Fitting an antibody to a mixed surface on an HNH endonuclease

A surface that mixes exposed hydrocarbon with charges of both signs poses a chemical problem: a binder must cover the nonpolar groups without stranding the polar ones beside them. The site on this HNH endonuclease from Hyphomicrobiales was such a surface, with arginines, a glutamate, isoleucines and a proline spread over helices and loops.

The target sequence was: MPGTFRPKGAPSRKEQNREADDRRGSASKRGYNHRWSKARDTHLRRSPICIGCEAIGRTQAATVVDHVDPHHGDSAKFWDTSMWQSCCKWHHDSVKQQLEAMYAAGRIPLSELWLNSETAQRIATGLLG

The starting antibody Fv was: VH: QVQLQESGPGLVKPSETLSLTCTVSGFGGSRIRYHWVRQAPGKGLEWLGVINIYGIARYNTPFTSRLTISVDTSKNQFSLKLSSVTAADTAVYYCARSYNSVFEHWGQGTLVTVSS VL: EIVLTQSPDFQSVTPKEKVTITCRASQSVSYLLHWYQQKPDQSPKLLIKHADQLESGIPSRFSGSGSGTDFTLTINSLEAEDAATYYCQQEHQDPLTFGQGTKLEIK

All structures and binding outcomes were computed, not measured. Numbering ran sequentially along each chain; antibody residues are marked heavy or light, and all others belong to the target. Each variant was built on and compared with the current lead, initially the starting Fv.

Heavy S101L replaced a CDR-H3 serine that grazed Ile49. The variant was predicted to associate far less readily than the current lead. No reliable bound arrangement emerged, perhaps because leucine needed more room than the position offered.

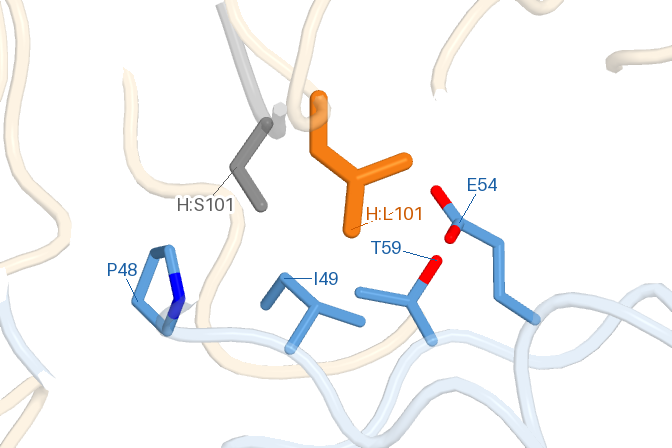
Heavy S101L is overlaid on the earlier design's pose near target Pro48, Ile49, Glu54 and Thr59, with the old side chain gray, the new one orange and target residues blue. Throughout, dashed lines are the polar contacts of just the one model drawn; the discussion ignores those that don't recur across predictions.

Light Q53Y changed a CDR-L2 glutamine that brushed Arg45. Modelled binding strength seemed about level with the current lead, which was retained. The tyrosine found no lasting contact, suggesting a peripheral position, although heavy Asn100 now rested against Pro48.

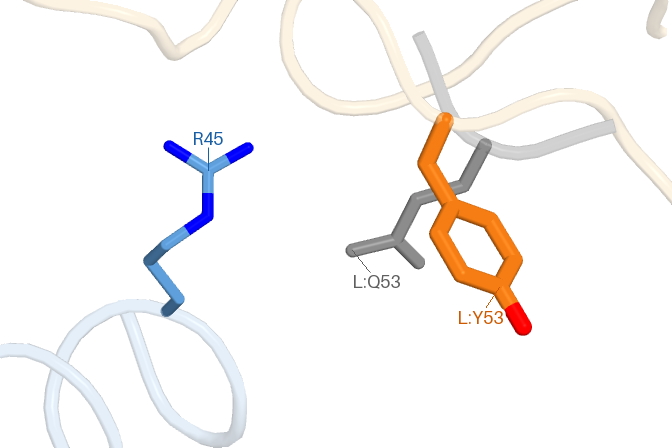
Light Q53Y is shown with target Arg45.

Heavy A57S added a hydroxyl to a CDR-H2 alanine that had no persistent target contact. Bearing this substitution, the antibody was expected to bind more strongly, and it became the current lead. The serine made no persistent contact either, so the contacts left the gain unexplained.

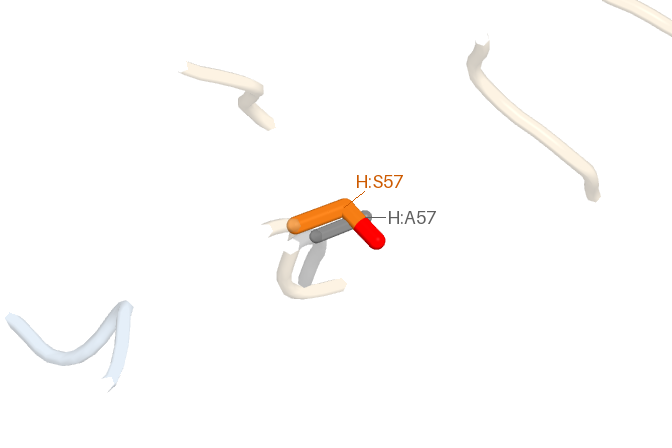
Heavy A57S is shown with no target residue near enough to draw.

Light Y31Q replaced a CDR-L1 tyrosine lying against Arg45. The variant was predicted to associate far less readily and was set aside. It could not be placed confidently on the target; a flexible amide may have been a poor replacement for a ring packed along arginine.

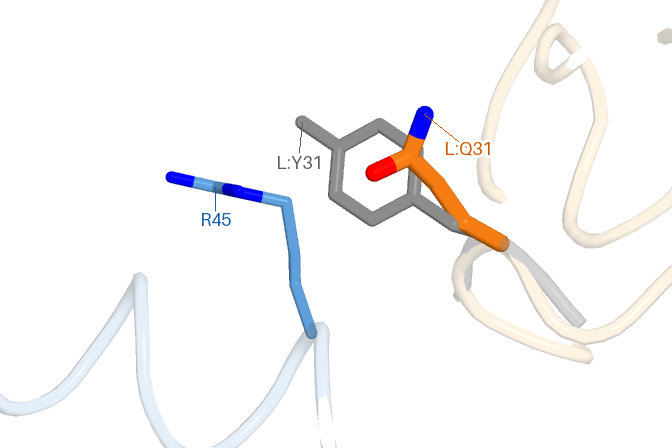
Light Y31Q is shown with target Arg45.

Light E91R reversed the charge of a CDR-L3 glutamate that rested on Ile49. Computed binding strength fell far below that of the current lead. No dependable complex was obtained, plausibly because the long, charged arginine fitted poorly beside a nonpolar side chain.

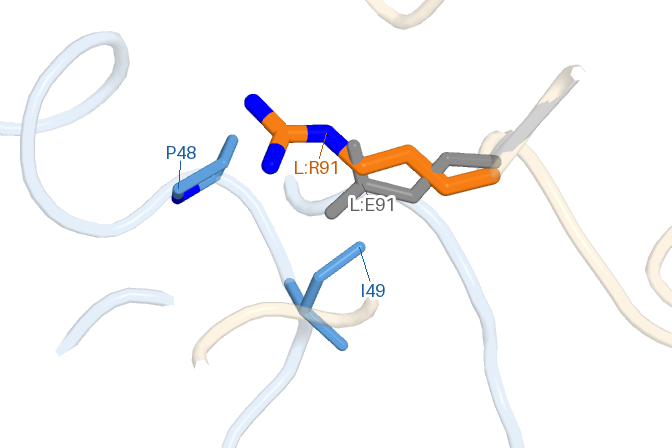
Light E91R is shown with target Pro48 and Ile49.

Light Y31N+Q93Y changed both the tyrosine against Arg45 and a CDR-L3 glutamine that skimmed Thr59 and Gln60. With these substitutions, the antibody was expected to bind far less strongly. Its placement was uncertain, and although the loss echoed light Y31Q, neither substitution could be blamed alone.

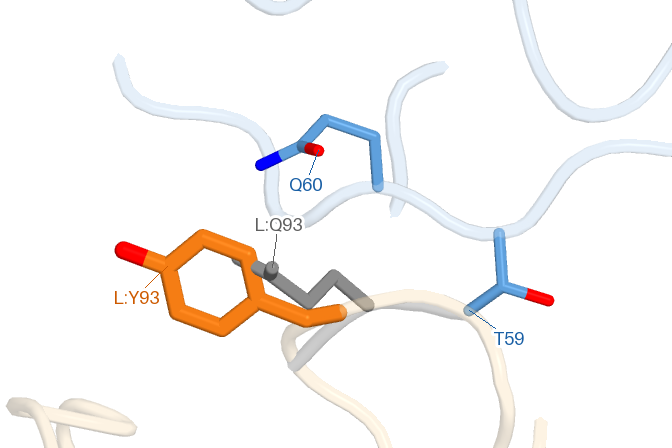
Light Q93Y is overlaid on the earlier design's pose near target Thr59 and Gln60.

Heavy R58N replaced a CDR-H2 arginine lying against target Gly57 and target Arg58. The variant was predicted to associate far more readily and became the current lead. Asparagine still touched Gly57 and now hydrogen-bonded to its backbone. Elsewhere, heavy Arg31 gained a hydrogen bond to Ser47, and light Asp52 recovered a salt bridge to Arg45 seen in the starting complex. The neutral amide probably helped by relieving repulsion between the facing arginines while satisfying a backbone group.

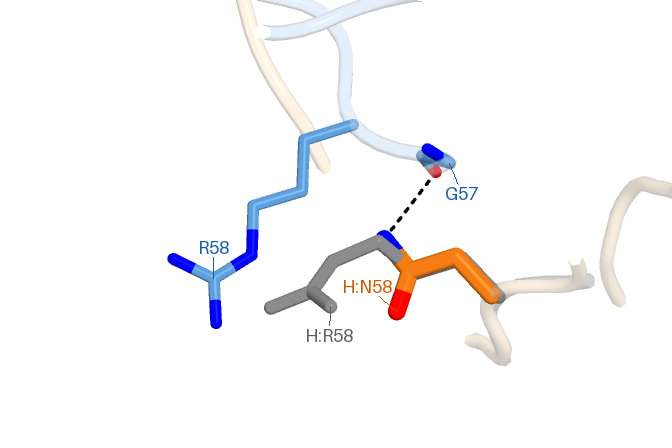
Heavy R58N is shown with target Gly57 and Arg58.

Heavy S30I + light E91V changed a CDR-H1 serine with no stable contact and the glutamate on Ile49. Modelled binding strength seemed far higher, and the pair was carried into the current lead. Heavy Ile30 packed against Asn116, light Val91 lightly touched Ile49 and Thr59, and heavy Arg31 lost its bond to Ser47. Added packing, removal of a charge beside Ile49, or both could have accounted for the gain.

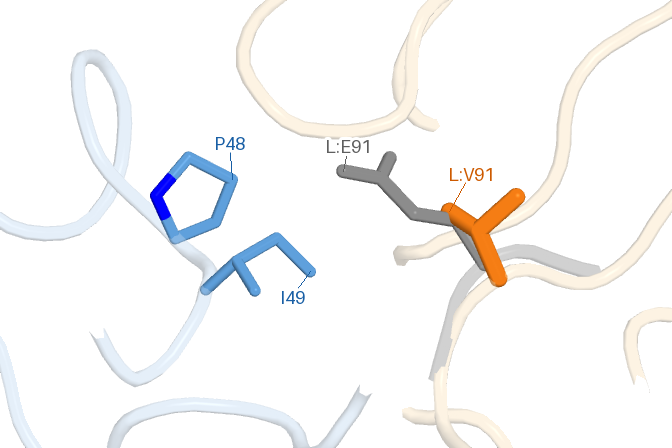
Light E91V is shown with target Pro48 and Ile49.

Heavy R31Y + light Y31V removed a CDR-H1 arginine that touched Ile51 and formed a salt bridge with Glu54, along with the tyrosine, which by now covered Arg45 and Pro48 and hydrogen-bonded to the Leu44 backbone. Bearing both substitutions, the antibody was expected to bind far less strongly. Heavy Tyr31 only grazed Ser47, Ile51 and Glu54, light Val31 held no contact, and light His50 left Pro48. Heavy Arg33 formed a salt bridge with Glu54, apparently too little to offset the combined losses.

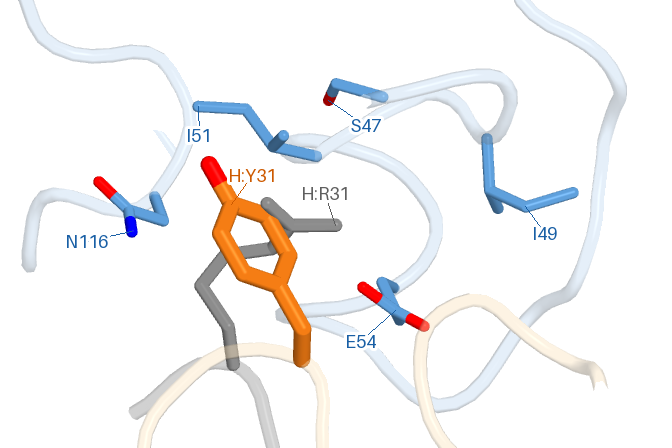
Heavy R31Y is shown with target Ser47, Ile49, Ile51, Glu54 and Asn116.

Light Y31L alone replaced that tyrosine on Leu44, Arg45 and Pro48. The variant was predicted to associate about as readily as the current lead, which was kept. Leucine merely brushed Arg45, so the ring and its hydrogen bond appeared dispensable here. Glutamine had been tried in an earlier lead, and either its polarity or that background might explain the contrast.

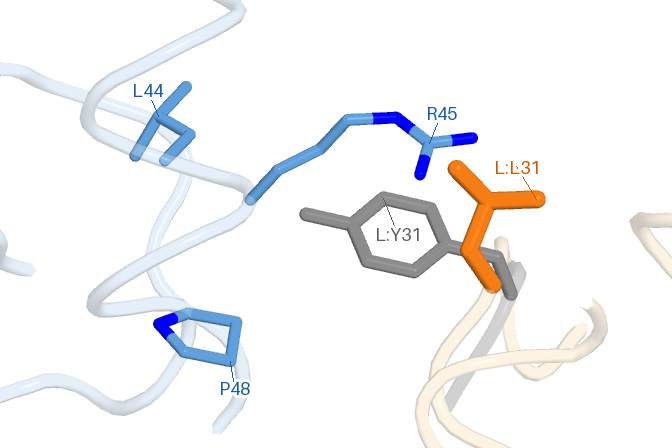
Light Y31L is shown with target Leu44, Arg45 and Pro48.

Light Y31H+D52E altered the same tyrosine and lengthened the CDR-L2 aspartate paired with Arg45. Computed binding strength seemed roughly level, and the current lead stood. Neither new residue kept a steady contact, and light His50 no longer lay against Pro48. The contacts did not explain why these losses were tolerated.

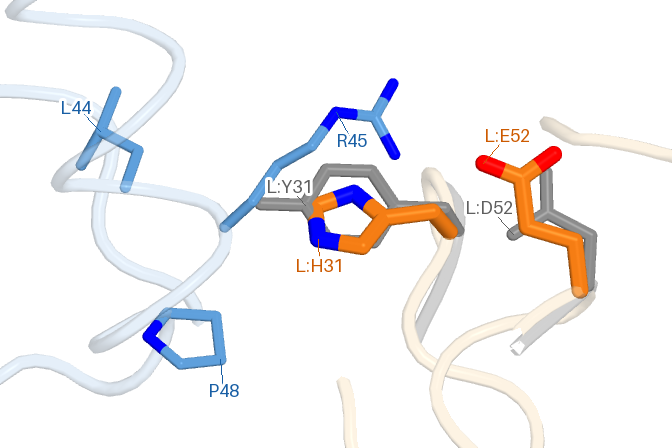
Light Y31H+D52E is shown with target Leu44, Arg45 and Pro48.

Heavy S101F + light D52Y put aromatic rings in place of the serine against Ile49 and the aspartate paired with Arg45. So substituted, the antibody was expected to bind far less strongly. Heavy Phe101 reached Ile49, Glu54 and Thr59, while light Tyr52 scarcely met Arg45. Heavy Arg31 lost Ile51, light Tyr31 lost Pro48, and heavy Arg33 lost its hydrogen bond to the target Arg58 backbone. As with leucine, bulk at heavy 101 may have displaced its neighbors, though the missing salt bridge could also have contributed.

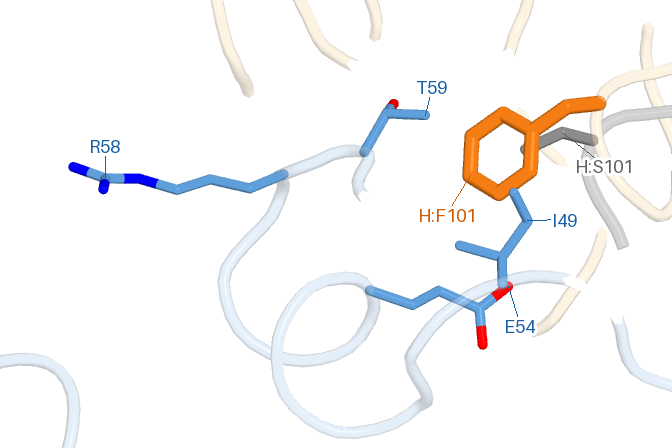
Heavy S101F is shown with target Ile49, Glu54, Arg58 and Thr59.

Heavy I56F + light D94E enlarged a CDR-H2 isoleucine touching target Ile56 and a CDR-L3 aspartate that lay against target Arg58 and hydrogen-bonded to Thr59. The variant was predicted to associate less readily than the current lead. Heavy Phe56 spread across target Ala55, Ile56, Gln121 and Thr125, and heavy Ile30 and heavy Asn52 gained contacts with Ala55. However, light Glu94 lacked the backbone-to-backbone bond with Thr59, despite keeping the other contacts, and heavy Asn58 left Gly57. Wider packing seemingly failed to repay the lost backbone bonds, but the substitutions were not tested separately.

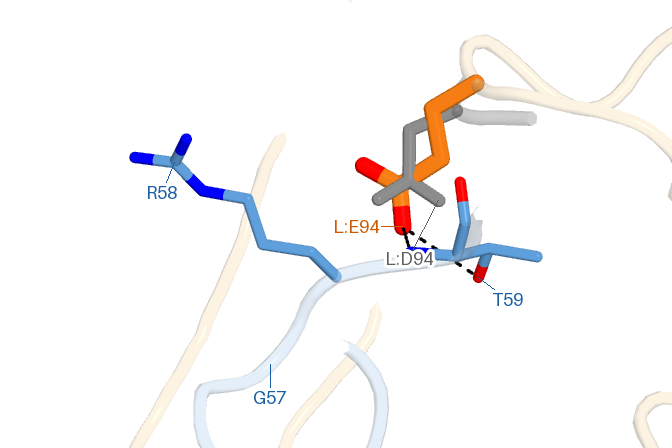
Light D94E is shown with target Gly57, Arg58 and Thr59.

Heavy N100F replaced a CDR-H3 asparagine that touched Pro48 and hydrogen-bonded to the Arg46 backbone. Modelled binding strength seemed about level, leaving the current lead in place. The ring lay along Ser47, Pro48 and Ile49. Heavy Arg31 bonded to the Ile49 backbone and heavy Arg33 paired with Glu54, while light His50 lost Pro48, so gains and losses may have cancelled.

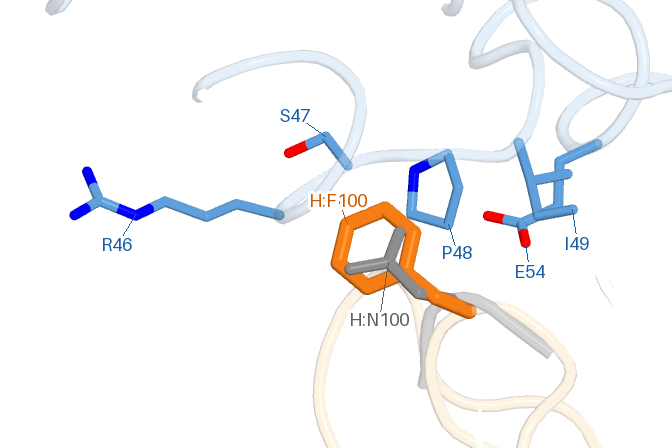
Heavy N100F is shown with target Arg46, Ser47, Pro48, Ile49 and Glu54.

Heavy N100S shortened the same asparagine beside Arg46 and Pro48. Bearing this substitution, the antibody was expected to bind with essentially unchanged strength, and it was not adopted. Serine made only glancing contact with Ser47, Pro48, Ile49 and Glu54, suggesting that the position demanded little of its side chain.

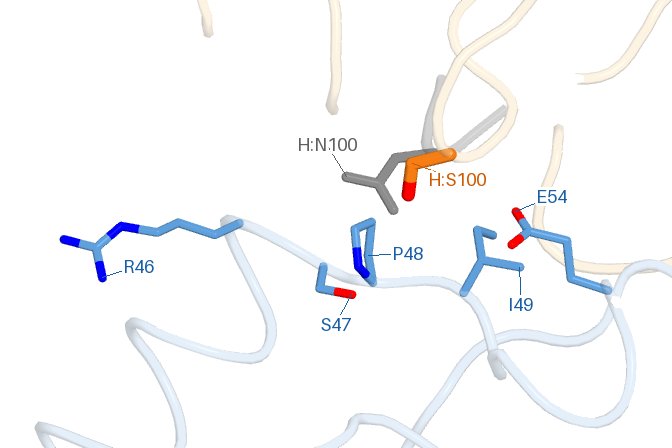
Heavy N100S is shown with target Arg46, Ser47, Pro48, Ile49 and Glu54.

The best design overall carried heavy S30I+A57S+R58N and light E91V. Its interface was modelled with confidence, and its predicted binding was far stronger than that of the starting Fv.

Its sequence was: VH: QVQLQESGPGLVKPSETLSLTCTVSGFGGIRIRYHWVRQAPGKGLEWLGVINIYGISNYNTPFTSRLTISVDTSKNQFSLKLSSVTAADTAVYYCARSYNSVFEHWGQGTLVTVSS VL: EIVLTQSPDFQSVTPKEKVTITCRASQSVSYLLHWYQQKPDQSPKLLIKHADQLESGIPSRFSGSGSGTDFTLTINSLEAEDAATYYCQQVHQDPLTFGQGTKLEIK

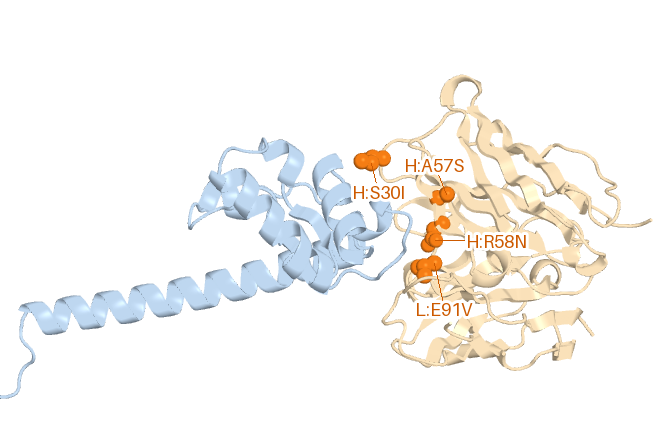
The whole final complex is shown with the target pale blue, the antibody pale orange and side chains that differ from the start as orange spheres.

Taken together, the predictions favored close hydrogen bonding along the target loop from Gly57 to Ala61: a neutral amide at heavy 58, arginine at heavy 33, aspartate at light 94 and the backbone of light His92. Around this, the preferred design paired heavy Arg31 with Glu54 and set aliphatic side chains at heavy 56, light 32 and light 96 against target Ile56, Pro48 and Thr59, respectively. The predictions also favored a small residue at heavy 101, serine at heavy 57, and heavy Ile30 together with light Val91. Heavy 100 tolerated both large and small side chains, and light 31 accepted tyrosine, leucine or, alongside light D52E, histidine. The models disfavored positive charge facing target Arg58 or at light 91, bulk at heavy 101 and, at least in the earlier background, an amide at light 31.